# Designing a minibinder against ATP synthase subunit delta

The target is ATP synthase subunit delta.

Target sequence: MKLDKYTVGKRYGKALFELAVEKNQAEAIYQELLTLREVYHQVPGIGDILSDDRLEPYEKDSIMEKLVTGFSEMMQNFLRVVYEYRRMYDLLLMIDEYERRYDEHQGLILGSVTTAIPLSKEQHQAMEEKAAQLLGYEQAHLVNLIDPSIVGGVVIEANHQVIDGSIRKQLEHMQQKLLK

Starting binder: MVKLELKELTEIGKDKYRAKFKIYVDEDNYYEVDIDEGEDIEAFEDKLSDDEYDSLLYQFFRAILKGVEKERKKKQ

Co-folded model of the target and the binder:
């Protein structure tokens, strides 16, 4: 059973993505969202402040005007709606959902591959090709994470999915083949 | 089946707009919504299926963008 159906952030992000694709602005809006994500990173709590009904509107309005300055008309309209409905605290979730859809739209999936030792360039590329194939994408981009506590093999994480290619499973498969 | 129609979009300040909508939940029934007063669009989440509500949100953002573009062309 899915833990949740949709969150407000996922729904707003989906709607923005569909509109951006319709207007052939998907990449431009994505770049603006990346800028906005950085603002949220550098100013912790800005989303909570903008969503706080206890603060006076003129204080929040002033912050919003500075925040939207320089963004495209589509982005400004989107952010003002999110602000009006007091959902600015969920903006990072909206960006995450847009990004997931944008990457899928490009045929690229992002994730990580965890190994006990660094992968060679050739091994890294092979893991990316395998992950793309298994997950149904054209390409994969995986950051190689090192965890010496892994007994062996690899663990791939992408789109909240985990592919466990640990040595335990591989040894079981090899044992089956040798016992023919 | 869910259809959103923009009834009115009026500039009330620098880059601030008041907008009123009709939201048709079927052929015979509709609700009137505005951004400043009346029923919130988020109140429809419980009245509609997930797909219908997602479509409504998309139509909502689309209508606002189109209305604002129209208003800005009038200033030119």
């Amino acid at each position: 059973m899915k833990l949740d159906k949709y969150t407000v952030g996922k729904r707003y992000g989906k709607a923005l993505f569909e509109l951006a694709v319709e207007k052939n602005q998907a990449e431009a809006i994505y770049q603006e969202l990346l800028t906005l994500r950085e603002v949220y990173h550098q100013v912790p709590g800005i989303g909570d402040i903008l969503s706080d009904d206890r603060l006076e509107p003129y204080e929040k309005d002033s912050i919003m005007e500075k925040l939207v300055t320089g963004f495209s008309e589509m982005m400004q309209n989107f952010l003002r709606v999110v602000y009006e409905y007091r959902r600015m605290y969920d903006l990072l979730l909206m960006i995450d959902e847009y990004e997931r859809r944008y990457d899928e739209h490009q045929g690229l999936i992002l994730g990580s591959v965890t190994t006990a030792i660094p992968l060679s360039k050739e091994q890294h590329q092979a893991m990316e090709e395998k992950a793309a194939q298994l997950l149904g994408y054209e390409q994969a981009h995986l950051v190689n994470l090192i965890d010496p506590s892994i007994v062996g093999g690899v663990v791939i994480e992408a789109n909240h999915q985990v592919i466990d290619g640990s040595i335990r499973k591989q040894l079981e498969h090899m044992q089956q083949k040798l016992l023919k | 089946m869910v259809k959103l129609e923009l009834k009115e979009l009026t500039e009330i300040g620098k880059d601030k707009y008041r907008a009123k909508f009709k939201i048709y939940v079927d052929e015979d029934n509709y609700y009137e919504v505005d951004i400043d007063e009346g029923e919130d669009i988020e109140a429809f989440e419980d009245k509609l299926s997930d797909d219908e509500y997602d479509s409504l949100l998309y139509q909502f953002f689309r209508a606002i963008l189109k209305g604002v573009e129209k208003e800005r062309k009038k200033k030119q």

All structures and binding outcomes here come from computation, not from measurement.

## Charged contacts at target Glu73 and Arg11

Round 1 makes the binder swaps p.Asp15Thr/p.Glu69Lys. Asp15 grazes target Arg80, while Glu69 makes a backbone hydrogen bond to target Glu73 and sits near its like charge. The pair is predicted to be very harmful, so the start remains the working design. No reliable bound structure emerges, and the old contacts do not explain why.

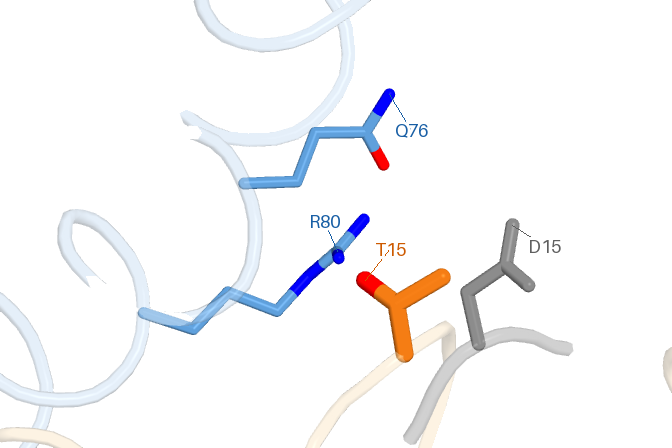
Close-up of p.Asp15Thr near target Gln76 and Arg80, with the old side chain gray, the new one orange and target residues blue. Here and below, any dashes link polar atoms that lie close in one sampled model; the discussion ignores those that don't recur across predictions.

Round 2 tries p.Asp54Glu/p.Glu69Asn. Besides Glu69 beside target Glu73, this alters Asp54, which forms salt bridges with target Arg11 and Lys14. The prediction is strongly harmful, and both swaps are dropped. The binder has no convincing placement; glutamate keeps the charge, but its extra methylene may misalign the bridges.

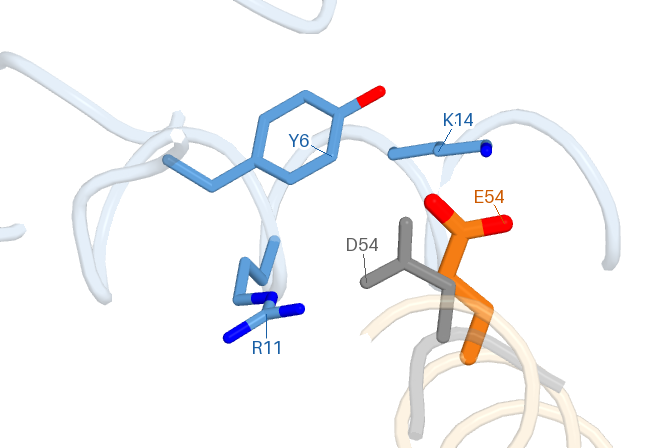
Position 54 with p.Asp54Glu, near target Tyr6, Arg11 and Lys14.

Round 3, p.Asp54Glu/p.Glu69Arg, revisits the same contacts with a positive charge facing target Glu73. It too is predicted to be very harmful and is discarded, with no dependable complex. Glu54 is a shared suspect, although position 69 has changed in every round so far.

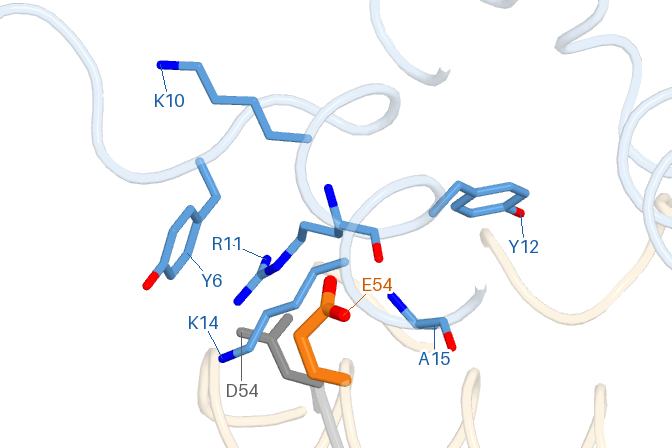
The p.Asp54Glu swap among target Lys10, Arg11, Tyr12 and Lys14.

## The patches around target Asn77 and Tyr85

In round 4, p.Lys7Ile/p.Leu65Asp, Lys7 has no lasting target contact, while Leu65 on the binder's second helix lies against target Lys23, Glu73 and Met74. The pair is predicted to be helpful and becomes the working design. Asp65 hydrogen-bonds to target Asn77, Ile7 stays off the interface, and binder Asp40 loses touch with target Tyr85. This largely polar patch may suit aspartate better than leucine, though Ile7 could contribute through the fold.

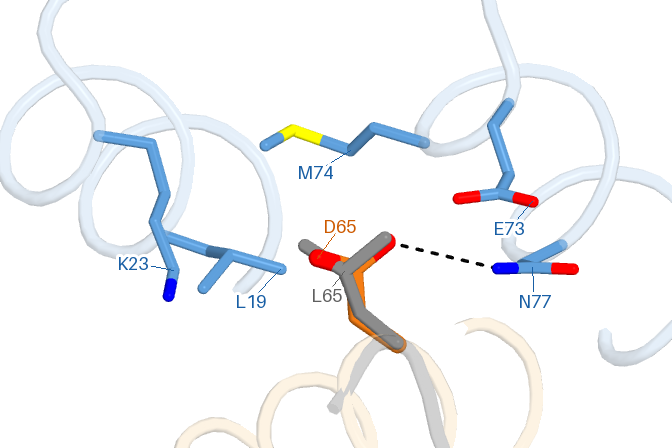
The p.Leu65Asp swap beside target Lys23, Glu73, Met74 and Asn77.

Round 5 brings p.Ile41Lys/p.Asp46Trp to the first helix. Ile41 rests on target Tyr85 and hydrogen-bonds to it through the backbone; Asp46 has no regular partner. The change is predicted to be severely harmful and is rejected. The bound arrangement becomes uncertain, perhaps because lysine covers the ring poorly or because tryptophan disturbs the helix's surroundings.

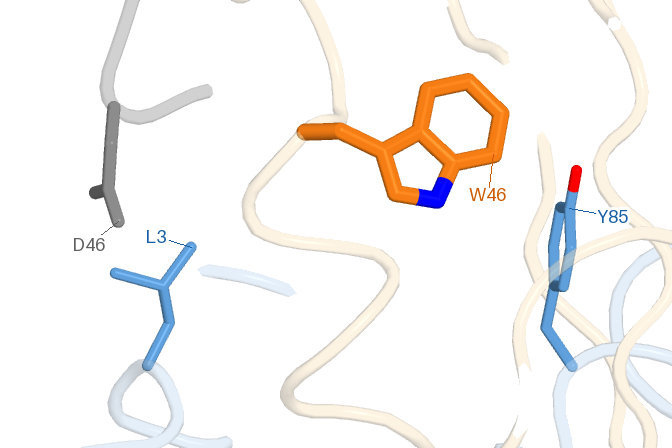
Position 46 with p.Asp46Trp, alongside target Leu3 and Tyr85.

## The central face and target Arg11

Round 6 tests p.Tyr58Leu/p.Ile64Phe. Tyr58 contacts target Glu18 and Leu19 and hydrogen-bonds to Glu22, while Ile64 touches target Asn77. Together the swaps are predicted to be helpful, and both are carried forward. Leu58 keeps the packing without the hydrogen bond, and Phe64 extends to target Arg80 and Val81. Binder Asp40 regains target Tyr85, while binder Arg62 stops packing against target Glu22 but keeps their salt bridge. The ring's broader coverage plausibly helps, but neither swap is tested alone.

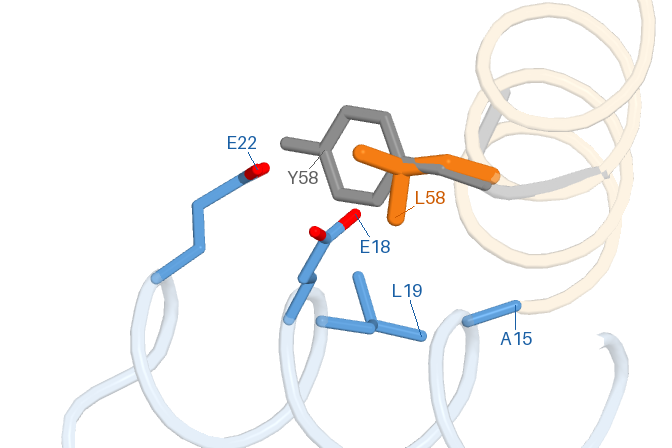
The p.Tyr58Leu swap facing target Ala15, Glu18, Leu19 and Glu22.

Round 7 applies p.Leu58Ala/p.Phe61Ser. Leu58 covers target Glu18 and Leu19, and Phe61 nestles among target Tyr12, Ala15, Phe78 and Val81. This is predicted to be very harmful, and the working design stands. No credible complex forms, probably because the small replacements leave a hydrophobic patch unfilled.

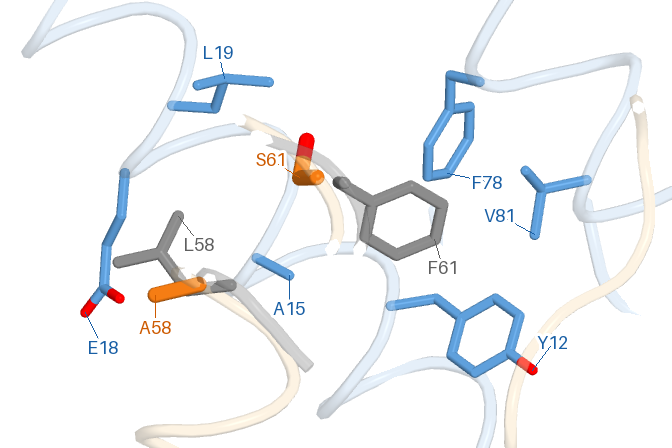
The p.Leu58Ala/p.Phe61Ser pair near target Tyr12, Ala15, Leu19, Phe78 and Val81.

Round 8 is p.Glu45Phe/p.Asp46Glu. Glu45 lies against target Leu3 and Arg11, forming a salt bridge with the latter; Asp46 has no steady contact. Predicted to be strongly harmful, the pair is set aside. Phe45 finds no lasting partner, Glu46 only brushes target Met1, and binder Asp40 leaves target Tyr85. The bulky ring may fit this edge poorly.

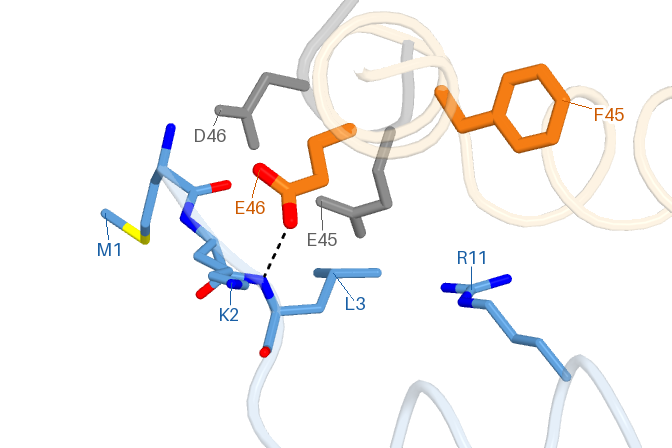
The p.Glu45Phe/p.Asp46Glu pair near target Met1, Lys2, Leu3 and Arg11.

In round 9, p.Asp50Glu/p.Leu57Tyr, Asp50 is salt-bridged to target Arg11, and Leu57 sits against target Arg11 and Tyr12. The swaps are predicted to be very harmful and are not kept. The binder's position is unresolved; both replacements are larger and may crowd the arginine.

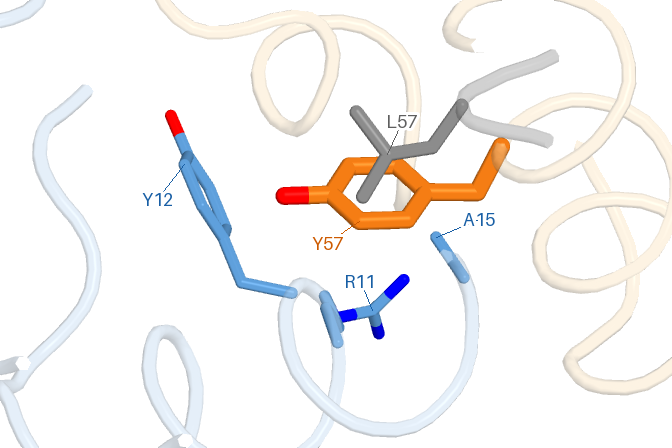
The p.Leu57Tyr swap beside target Arg11, Tyr12 and Ala15.

Round 10 introduces p.Ile35Lys/p.Glu45Lys. Ile35 touches target Glu84, and Glu45 contacts target Leu3 and Arg11. The pair is predicted to be harmless, with no real gain, so the working design stays. Lys35 hydrogen-bonds to the backbone of target Glu84 and packs against it and Tyr85, which binder Glu42 now also touches. Lys45 sits near the like charge of target Arg11. Gains may offset that repulsion, or the old bridge may matter little. Either way, its loss alone is an unlikely explanation for round 8.

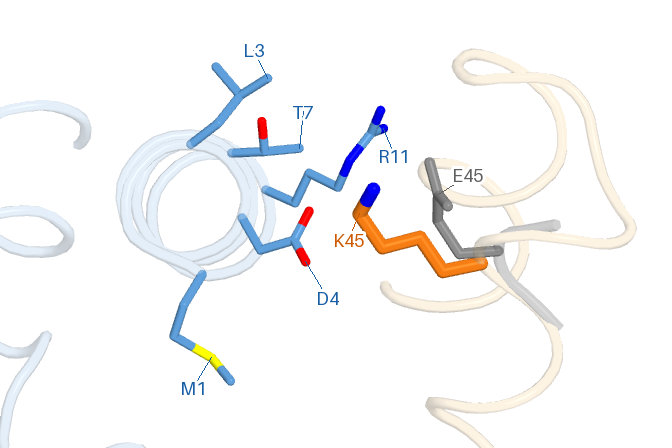
The p.Glu45Lys swap near target Leu3, Asp4, Thr7 and Arg11.

## Target Tyr85 and the polar rim

Round 11 makes p.Glu42Asp/p.Arg62His. Glu42 hydrogen-bonds to target Tyr12 and pairs with Arg87; Arg62 lies on target Leu19 and pairs with Glu22. The prediction is severely harmful, and neither swap is retained. No trustworthy complex results. Both side chains may now fall short of their partners, and histidine is usually uncharged.

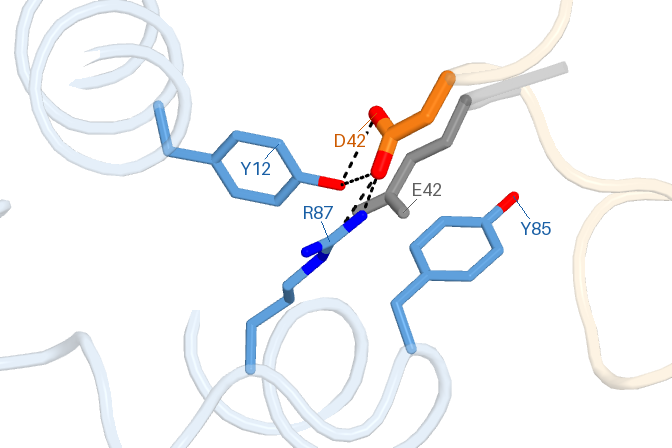
The p.Glu42Asp swap near target Tyr12, Tyr85 and Arg87.

Round 12, p.Glu45Leu/p.Phe60Ile, alters the contact with target Leu3 and Arg11, along with the ring covering target Val81 and Tyr85. It is predicted to be very harmful and is dropped, with no well-defined binding mode. Since position 45 tolerates lysine in round 10, suspicion leans toward Ile60.

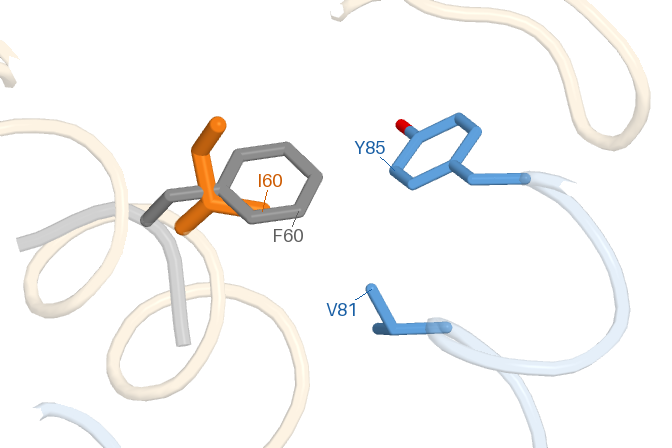
The p.Phe60Ile swap against target Val81 and Tyr85.

Round 13 tries p.Asp15Gly/p.Lys66Asp. Loop residue Asp15 now makes a backbone hydrogen bond to target Arg80, and Lys66 has no consistent contact. The pair is predicted to be helpful and joins the working design. Gly15 preserves the hydrogen bond, and both Asp66 and Asp65 form salt bridges with target Lys23. Asp65 also meets target Met74, and binder Glu42 packs against target Tyr12. Better charge matching is a likely reason, though glycine may also relax the loop.

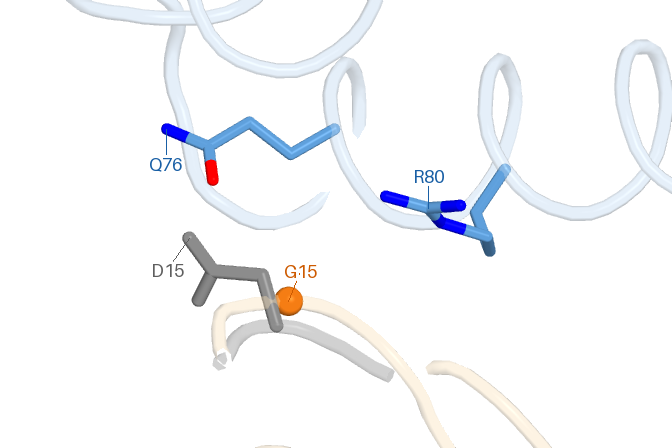
The p.Asp15Gly swap near target Gln76 and Arg80.

In round 14, p.Phe60Ile/p.Arg72Lys, Phe60 covers target Val81 and Tyr85, while Arg72 is salt-bridged to target Glu73. This pair is predicted to be strongly harmful and is left behind. The placement is unreliable, and because lysine keeps the charge, the missing ring seems the likelier cause.

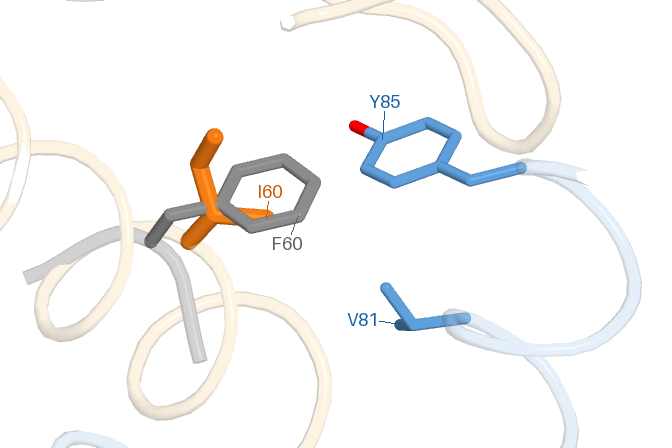
Position 60 with p.Phe60Ile, beside target Val81 and Tyr85.

Round 15, p.Asp34Glu/p.Phe60Ile, changes the same ring along with Asp34, which makes a backbone hydrogen bond to target Tyr85. Again the prediction is very harmful, and the working design holds. No convincing complex appears. The recurrence with different partners suggests that branched isoleucine cannot replace phenylalanine's flat surface.

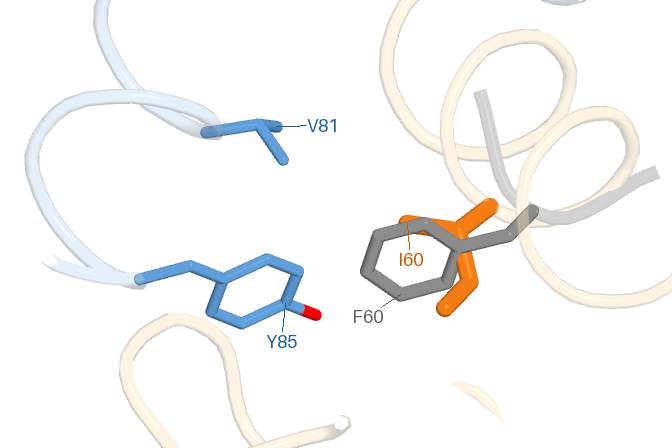
Target Val81 and Tyr85 around the binder's p.Phe60Ile swap.

## The helix end beside target Glu73

Round 16 tests p.Glu69Lys/p.Arg72Lys. Glu69 sits near the like charge of target Glu73, with which Arg72 forms a salt bridge. The swaps are predicted to be harmless, an even trade, and are not adopted. Both lysines touch target Glu73, and Lys72 keeps the bridge but approaches the positive target Arg80. Binder Tyr17 gains contact with Arg80, while Glu45 loses target Leu3 and Asp65 loses its bridge to target Lys23. These shifts may cancel. Tolerance here points toward Thr15 in round 1 and Ile60 in round 14, although the backgrounds differ.

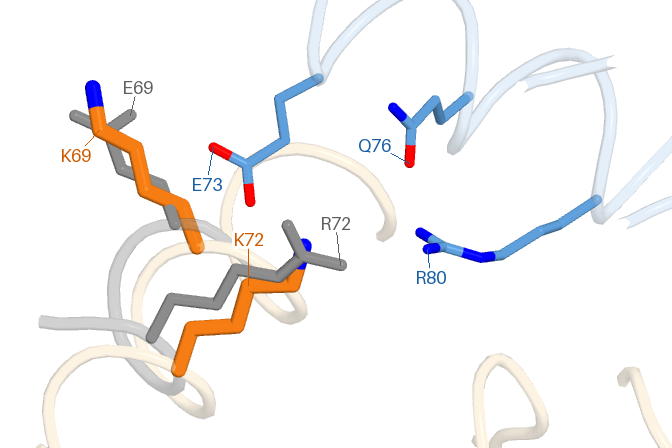
The p.Glu69Lys/p.Arg72Lys pair near target Glu73, Gln76 and Arg80.

## What the target wants

The best design comes from round 13 and carries p.Lys7Ile/p.Asp15Gly/p.Tyr58Leu/p.Ile64Phe/p.Leu65Asp/p.Lys66Asp. It is predicted to bind far better than the start, with a confidently modelled interface.

Final binder: MVKLELIELTEIGKGKYRAKFKIYVDEDNYYEVDIDEGEDIEAFEDKLSDDEYDSLLLQFFRAFDDGVEKERKKKQ

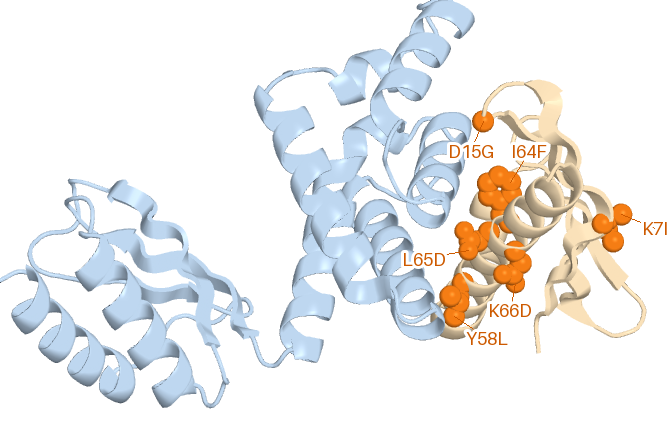
The whole final complex, with the target pale blue, the binder pale orange and side chains that differ from the start as orange spheres.

The predictions favor a hydrophobic core on the binder's second helix: Phe60 on target Val81 and Tyr85, Phe61 among target Tyr12, Ala15, Phe78 and Val81, leucines at 57 and 58, and Phe64 over target Asn77 and Val81. Binder Ile41 adds cover for target Tyr85.

Around this core, they favor opposite charges with the appropriate reach: binder Asp50 and Asp54 for target Arg11, with Asp54 also serving Lys14; Glu42 for target Arg87; Arg62 for target Glu22; and Asp65 and Asp66 for target Lys23. Binder positions 35, 45, 69 and 72 accept lysine in the pairs tried, without gain.

Because swaps come in pairs, the cautions are inferences. The predictions argue against isoleucine at 60, shrinking 58 and 61 together, enlarging 50 and 57 together, lysine at 41 with tryptophan at 46, and phenylalanine at 45 with glutamate at 46. They also discourage lengthening Asp54 or shortening Glu42 and Arg62, since keeping a charge may not be enough to keep its salt bridge.